Mutating a nanobody against PyrR

The target is the bifunctional protein PyrR from an Elusimicrobiota bacterium.

Target sequence: MKVILKKGQINKIIQTLAKKVVKKYKKLDNLVIIGIHTNGVYIAQRLIEMIKKLKNKTIKLGYLDITFYRDDIGYRKVIQQPKETKIDFDINEKDVLLVDDVLYTGRTIRAAMEQILELGRPKSISVLVLIDRGLRELPIYAEFVGKKIKTTPNQQIELFLKETNGNDTIVLYNKK

Starting nanobody (VHH), numbered sequentially rather than by an antibody scheme: EVQLVESGGGLVQAGGSLRLSCVASGITLKDNLTAWYRQPPGNERDWVATIVDDETDYADSVKGRFTVSRDNAKNTLYLQMNSLEPEDTATYYCWDAKYKIWGQGTLVTVSS

Predicted complex (target, then binder):
Amino acid sequence: MKVILKKGQINKIIQTLAKKVVKKYKKLDNLVIIGIHTNGVYIAQRLIEMIKKLKNKTIKLGYLDITFYRDDIGYRKVIQQPKETKIDFDINEKDVLLVDDVLYTGRTIRAAMEQILELGRPKSISVLVLIDRGLRELPIYAEFVGKKIKTTPNQQIELFLKETNGNDTIVLYNKK
Amino acid sequence: EVQLVESGGGLVQAGGSLRLSCVASGITLKDNLTAWYRQPPGNERDWVATIVDDETDYADSVKGRFTVSRDNAKNTLYLQMNSLEPEDTATYYCWDAKYKIWGQGTLVTVSS
């Protein structure tokens, strides 16, 4: 495993992303944030905290589980347990910022957009990811990208975040 | 056949030192993220220290007192614990991030 990002670098990247978000959305009152389970929720929570520091605004947070629609569900050897979807607000005519940890093929983001559109008609959906690893299979992009890293299909990026592991470390390794 | 086995726990007085070992079998610790965690009595498992790519990191509560190291020839992870405090009383576990496996744990009791 090779370390690609540590706690200080991750914090700086999320600070930079928060500044870009507040610059993009003049009316933060219309912005809602939806994190994709599991790491996308943690990144979204950190992002919201930094936006509150920057603009003294509290952004509504939703949680989205796409376990049955994930990019890698067919490649895992371990059955993944579903998480709770919780969106306790109206998304109609809202600016929705969808947050995930890693953008890969685009299939996870497509599935998340599909679930959001079943709940209502947002004014817009934009995507924020911490890492874009390339290897897109769909015409899907993130408007907000923390770091671009070119990878091969044999490589994997894994996030060990404080919320689950007690410390922030992001690694790149070969799947074998 | 895949195992992590911790050892070196025991009873020690405050201010004392212990060295924990975690021997891996059926897997190779080299090049992996490996870590020590601890579970105080009646509490959740807390992160203690990590080693990956020869870089180390520590929880604030143990920084400067604990040192994580790895001997790749022996396939063994170590935790050197110095200046032990009663708050360090816990079961200590090693963890390998690649294989997602835990050891059985070794109990450390620090008395006043």

All structures and binding outcomes here are computed predictions, not laboratory measurements.

Do p.Lys98Phe and p.Lys100Asn together make the nanobody bind better? In its CDR3 loop, Lys98 rests against the target's Met1, and Lys100 forms a salt bridge with the target's Glu158. No, predicted binding is far worse, with no reliable placement on the target. Losing the salt bridge is a plausible cause, but this variant cannot separate the two mutations. The starting design remains the baseline, the best design so far, from which each new variant is made.

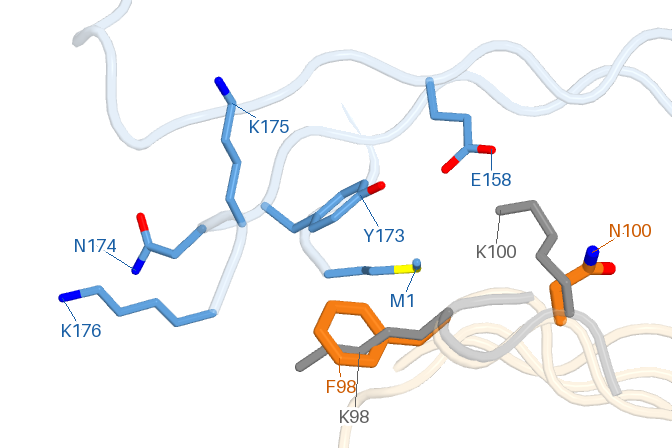
Binder mutations p.Lys98Phe and p.Lys100Asn are overlaid on the baseline pose, with old side chains gray, new ones orange and target residues, including Met1 and Glu158, blue. Dashes in these pictures mark polar contacts in a single prediction; the discussion ignores those that don't recur across predictions.

Does binding go down after p.Ala97Gly, which removes a CDR3 methyl group lying against the target's Phe160? No, it is predicted to go up, and this variant becomes the baseline. Gly97 only grazes the target's Met1, Glu158 and Phe160, so added contact hardly explains the gain. Having no side chain, glycine may let the loop settle more comfortably in a tight space.

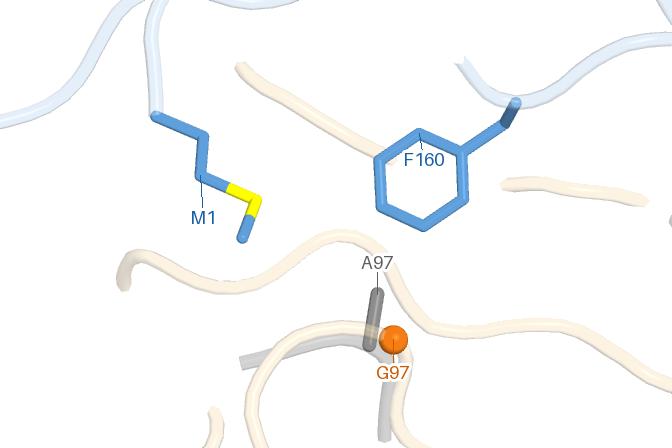
The p.Ala97Gly mutation is shown beside target residues Met1 and Phe160.

Would p.Glu55Asp with p.Lys98Tyr leave binding unaffected? Glu55, in CDR2, touches the target's Val3 and forms a salt bridge with its Lys6, while the binder's Lys98 meets the target's Met1 near the like-charged Lys77. No, predicted binding drops sharply. Asp55 keeps the Val3 contact but loses the salt bridge here. Tyr98 touches the target's Met1, Tyr173 and Lys176 and hydrogen-bonds to the Lys176 backbone, and the binder's Asn32 also bonds to Lys176. These additions may fail to offset the lost charge pair, though either mutation could be responsible.

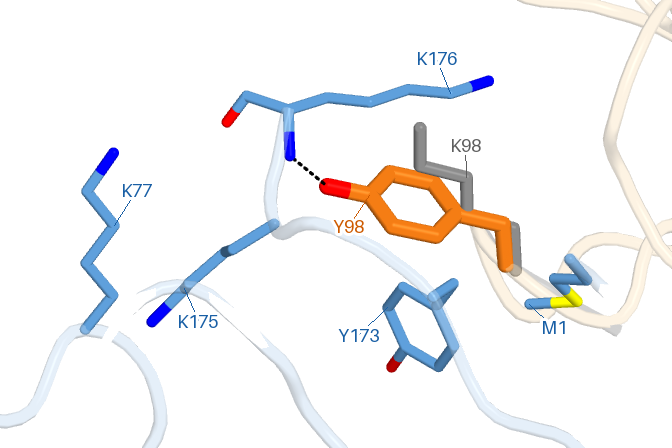
The p.Lys98Tyr mutation appears with target residues including Met1, Lys77, Tyr173 and Lys176.

How does p.Glu55Trp alter the interaction, given that the glutamate contacts the target's Val3 and Lys6? The modelled interaction is greatly diminished. Trp55 lies against the target's Val3, Lys6 and Thr169 but cannot form a salt bridge, suggesting that charge matters more here than contact area.

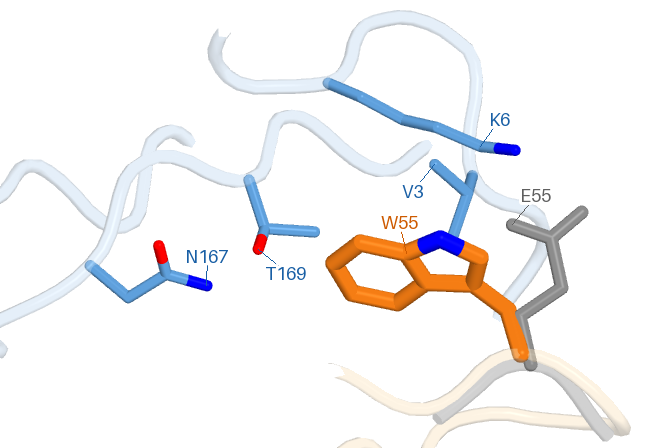
The p.Glu55Trp mutation is shown with target residues Val3, Lys6, Asn167 and Thr169.

Is binding preserved, improved or reduced following p.Leu33Val and p.Glu55Asp? Leu33, in CDR1, sits against the target's Phe160 and Thr169, and Glu55 against its Val3 and Lys6. Predicted binding is much reduced, and the nanobody's position becomes uncertain. The shorter valine may not reach Phe160 as well, although its effect is not isolated.

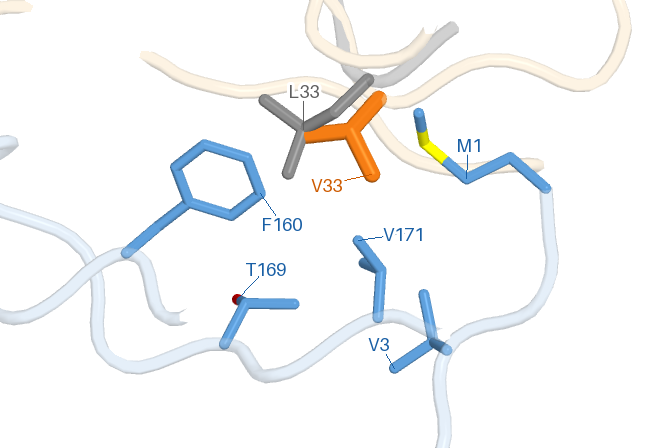
The p.Leu33Val mutation appears among target residues including Phe160, Thr169 and Val171.

Does p.Asp53Asn, which neutralizes a CDR2 residue touching the target's Lys2, improve binding? No, this variant is predicted to bind far worse, and no dependable pose emerges. Aspartate and asparagine are nearly the same shape, so the altered charge may matter on this baseline, but the contacts do not settle the cause.

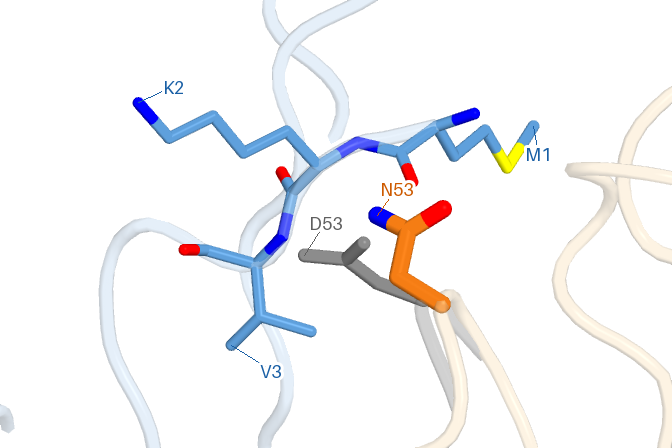
The p.Asp53Asn mutation is overlaid on the baseline pose beside target residues Met1, Lys2 and Val3.

Does binding fall with p.Val52Pro and p.Gly97Glu? Val52, in CDR2, contacts the target's Met1 and Val3, while Gly97 skims its Met1, Glu158 and Phe160. Yes, computed binding falls steeply, leaving no clear binding position. Proline could distort the CDR2 backbone, and glutamate could crowd the interface or repel Glu158; either might be enough.

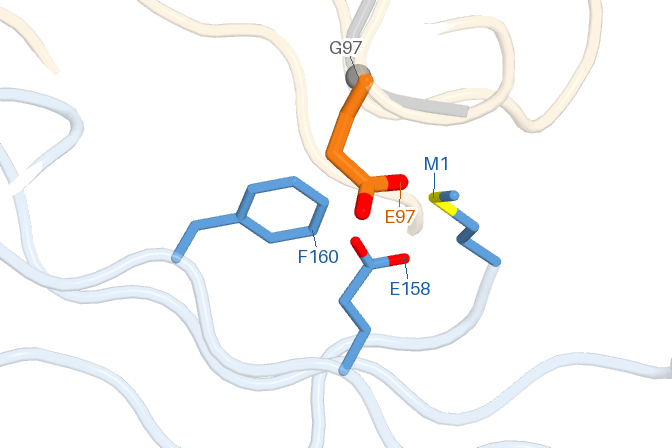
The p.Gly97Glu mutation is overlaid on the baseline pose near target residues Met1, Glu158 and Phe160.

Would binding be unchanged by p.Asp53Val, which replaces the aspartate resting on the target's Lys2? No, it is expected to drop. Val53 loses that contact and only brushes the target's Met1. A branched, nonpolar side chain probably has little to offer the polar groups nearby.

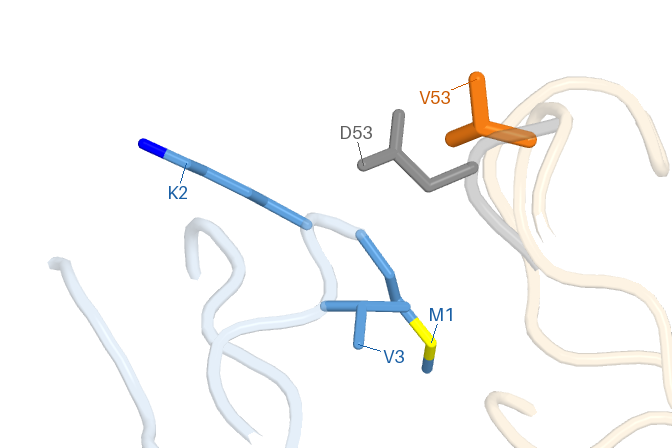
The p.Asp53Val mutation is shown with target residues Met1, Lys2 and Val3.

What does p.Lys98Trp do to the interaction? The original lysine touches the target's Met1 and lies close to its positively charged Lys77. The predicted interaction is severely weakened, with no trustworthy pose. Removing a possible repulsion is evidently not enough, perhaps because the bulky ring is hard to accommodate.

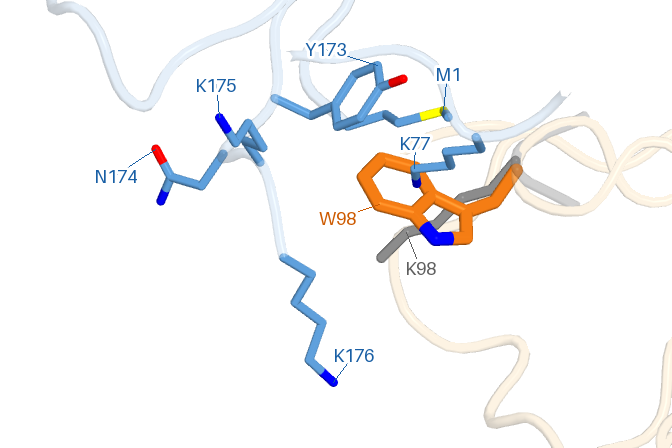
The p.Lys98Trp mutation is overlaid on the baseline pose near target residues including Met1, Lys77 and Tyr173.

Is binding kept, strengthened or weakened when p.Glu55Leu replaces the salt-bridge partner of the target's Lys6? It is greatly weakened in the prediction. Leu55 still touches the target's Val3 and Lys6 but carries no charge. As with tryptophan, hydrophobic contact seems a poor substitute for the salt bridge.

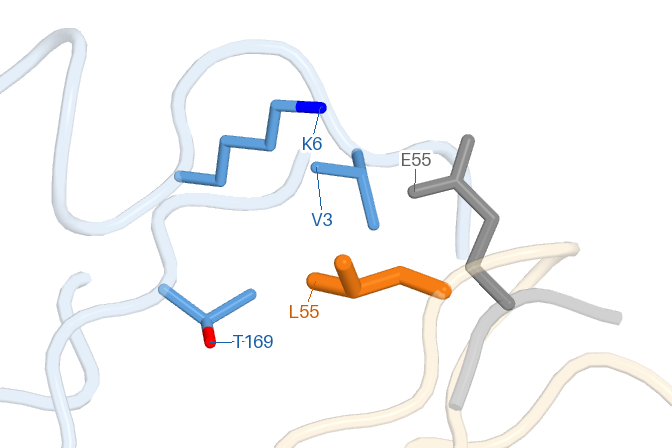
The p.Glu55Leu mutation appears beside target residues Val3, Lys6 and Thr169.

Does the nanobody bind better with p.Leu33Ala, which trims the side chain lying on the target's Phe160 and Thr169? No, modelled binding is far worse, and the complex has no reliable arrangement. This time position 33 changes alone, supporting the idea that leucine's nonpolar bulk is needed to cover this patch.

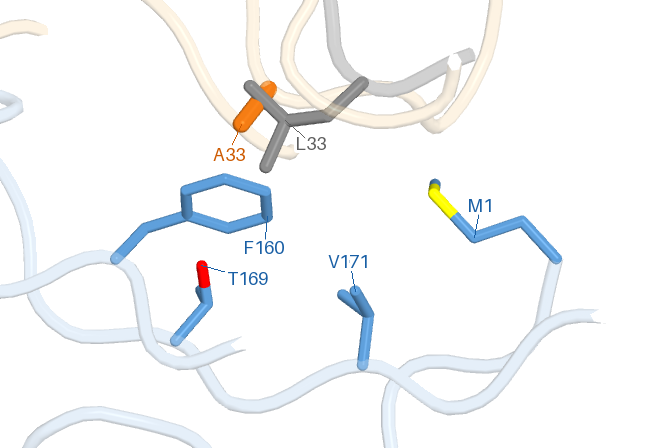
The p.Leu33Ala mutation is shown with target residues Met1, Phe160, Thr169 and Val171.

Does binding decline after p.Asp57Gln, at a CDR2 residue that hydrogen-bonds to the target's Asn167? Yes, predicted binding declines heavily. Gln57 bonds to the target's Thr169 instead, and the binder's Glu55 gains packing against the target's Lys6. Hydrogen bonds are apparently not interchangeable here: aspartate's shorter reach, its charge or both may suit the Asn167 loop better.

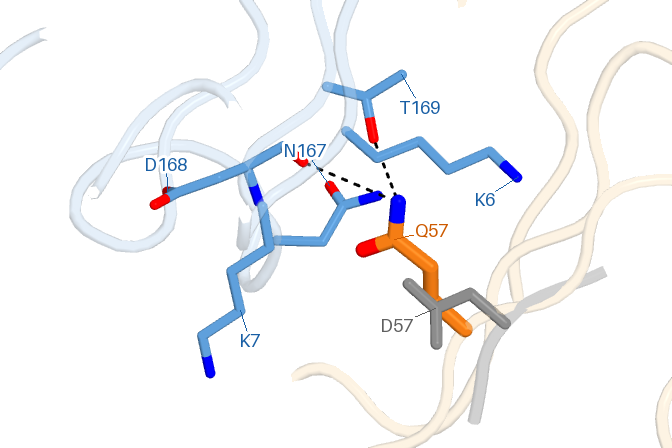
The p.Asp57Gln mutation appears with target residues including Lys6, Asn167 and Thr169.

Is it true that p.Lys98Glu with p.Lys100Phe makes no difference? Lys98 sits by the target's Met1 and Lys77, and Lys100 pairs with its Glu158. No, computed binding drops a long way, without a convincing pose. Glutamate might in principle attract Lys77, but phenylalanine cannot pair with Glu158, and that loss may dominate. Their separate effects are unknown.

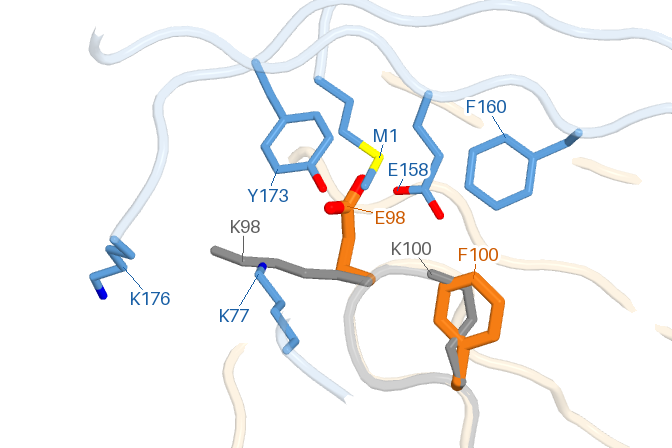
The p.Lys98Glu and p.Lys100Phe mutations are overlaid on the baseline pose near target residues including Met1, Lys77 and Glu158.

How is the interaction affected by p.Asn32Gln, which lengthens a CDR1 residue in only faint contact with the target's Met1? It is predicted to be much weaker, and the nanobody cannot be placed with confidence. So light a contact does not explain the loss; asparagine may instead help shape the loop.

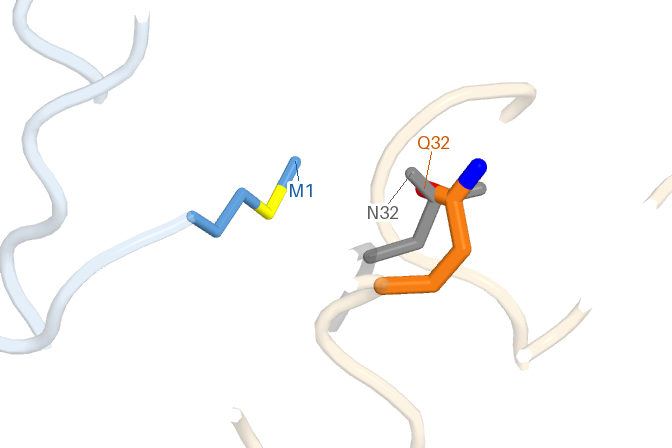
The p.Asn32Gln mutation is shown beside target residue Met1.

Does binding hold, rise or fall following p.Lys100Tyr, at the lysine paired with the target's Glu158? It falls sharply in the prediction, and the pose is uncertain. With position 100 changed alone, this is the clearest sign that its salt bridge probably matters.

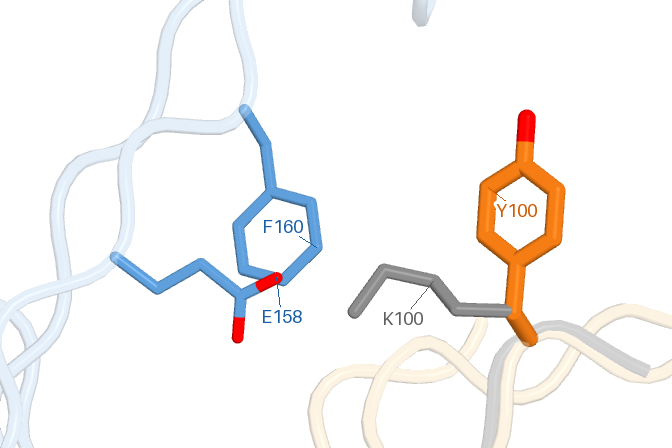
The p.Lys100Tyr mutation is overlaid on the baseline pose beside target residues Glu158 and Phe160.

Does p.Gly97Ser strengthen binding, where glycine just reaches the target's Met1, Glu158 and Phe160? No, predicted binding is far weaker, with no well-defined placement. Since alanine also fares worse than glycine, this position may have little room, or may need a backbone shape that glycine adopts most easily.

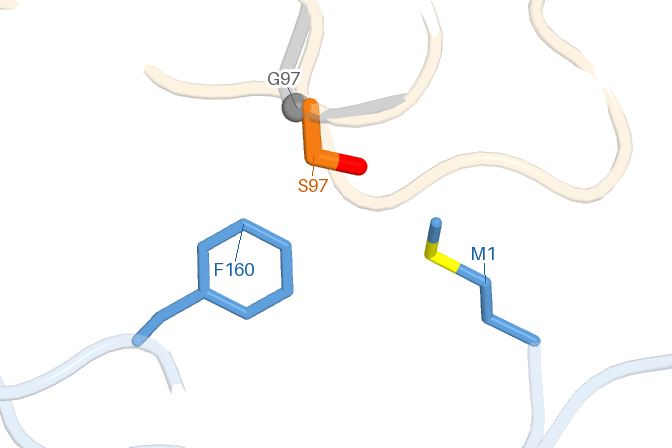
The p.Gly97Ser mutation is overlaid on the baseline pose near target residues Met1 and Phe160.

Does binding go down when p.Asp53Asn and p.Glu55Asp are combined? Asp53 touches the target's Lys2, and Glu55 engages its Val3 and Lys6. No, predicted binding goes up, making this variant the baseline. Asn53 hydrogen-bonds to the backbone of the target's Met1, while Asp55 keeps both the Val3 contact and the Lys6 salt bridge. The backbone of the binder's Thr56 also gains a hydrogen bond to Lys6.

The mutations appear to depend on their context: p.Asp53Asn fares badly alone, as do both earlier pairs containing p.Glu55Asp, which is never tried alone. Perhaps the shorter acid lets CDR2 sit where the new hydrogen bonds can form.

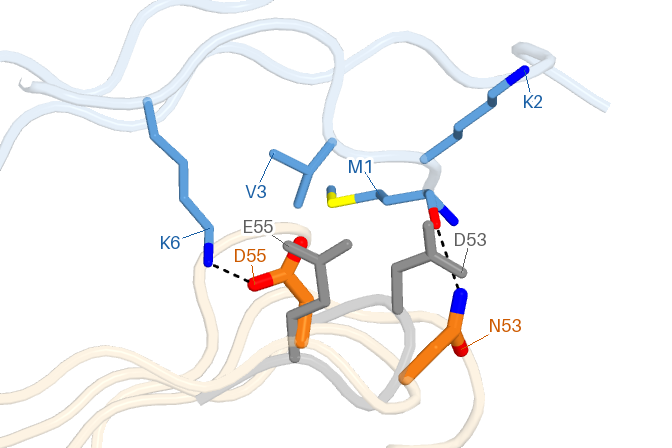
The p.Asp53Asn and p.Glu55Asp mutations are shown with target residues Met1, Lys2, Val3 and Lys6.

The best design overall carries p.Asp53Asn, p.Glu55Asp and p.Ala97Gly. It is predicted to bind far better than the starting nanobody, with a confidently modelled interface.

Final sequence: EVQLVESGGGLVQAGGSLRLSCVASGITLKDNLTAWYRQPPGNERDWVATIVNDDTDYADSVKGRFTVSRDNAKNTLYLQMNSLEPEDTATYYCWDGKYKIWGQGTLVTVSS

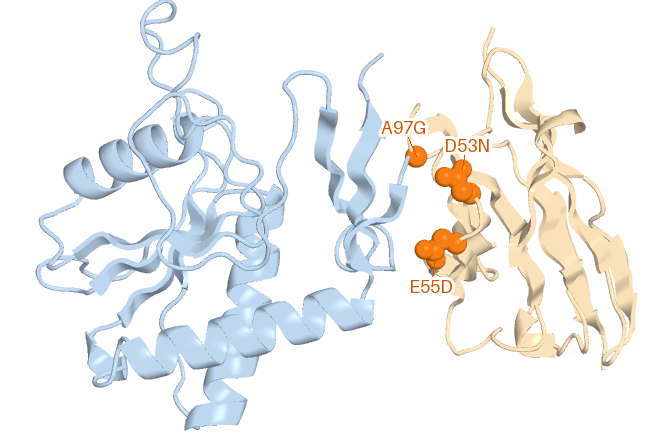
The final complex shows the target in pale blue and the binder in pale orange, with p.Asp53Asn, p.Glu55Asp and p.Ala97Gly as orange spheres.

Against this target, the predictions favor nonpolar packing supported by two salt bridges. The binder's Leu33 and Trp95 cover the target's Phe160, and its Val52 meets the target's Met1 and Val3. An acidic residue at binder position 55 pairs with the target's Lys6, best as Asp55 together with Asn53, and the binder's Lys100 pairs with the target's Glu158.

Short polar side chains are favored around these contacts, with the binder's Asn53 bonding to the target's Met1 backbone and its Asp57 to the target's Asn167. The binder's Asp31 backbone also bonds to Met1, and its framework residues Tyr37 and Trp47 hold the target's Asn165 to Asn167 loop, though these three, like Trp95, are never varied.

The predictions also favor glycine at binder position 97 and keeping Asn32 and Lys98. They argue against shortening Leu33, putting valine at 53 or glutamine at 57, and trading the charges at 55, 98 or 100 for hydrophobic or aromatic bulk.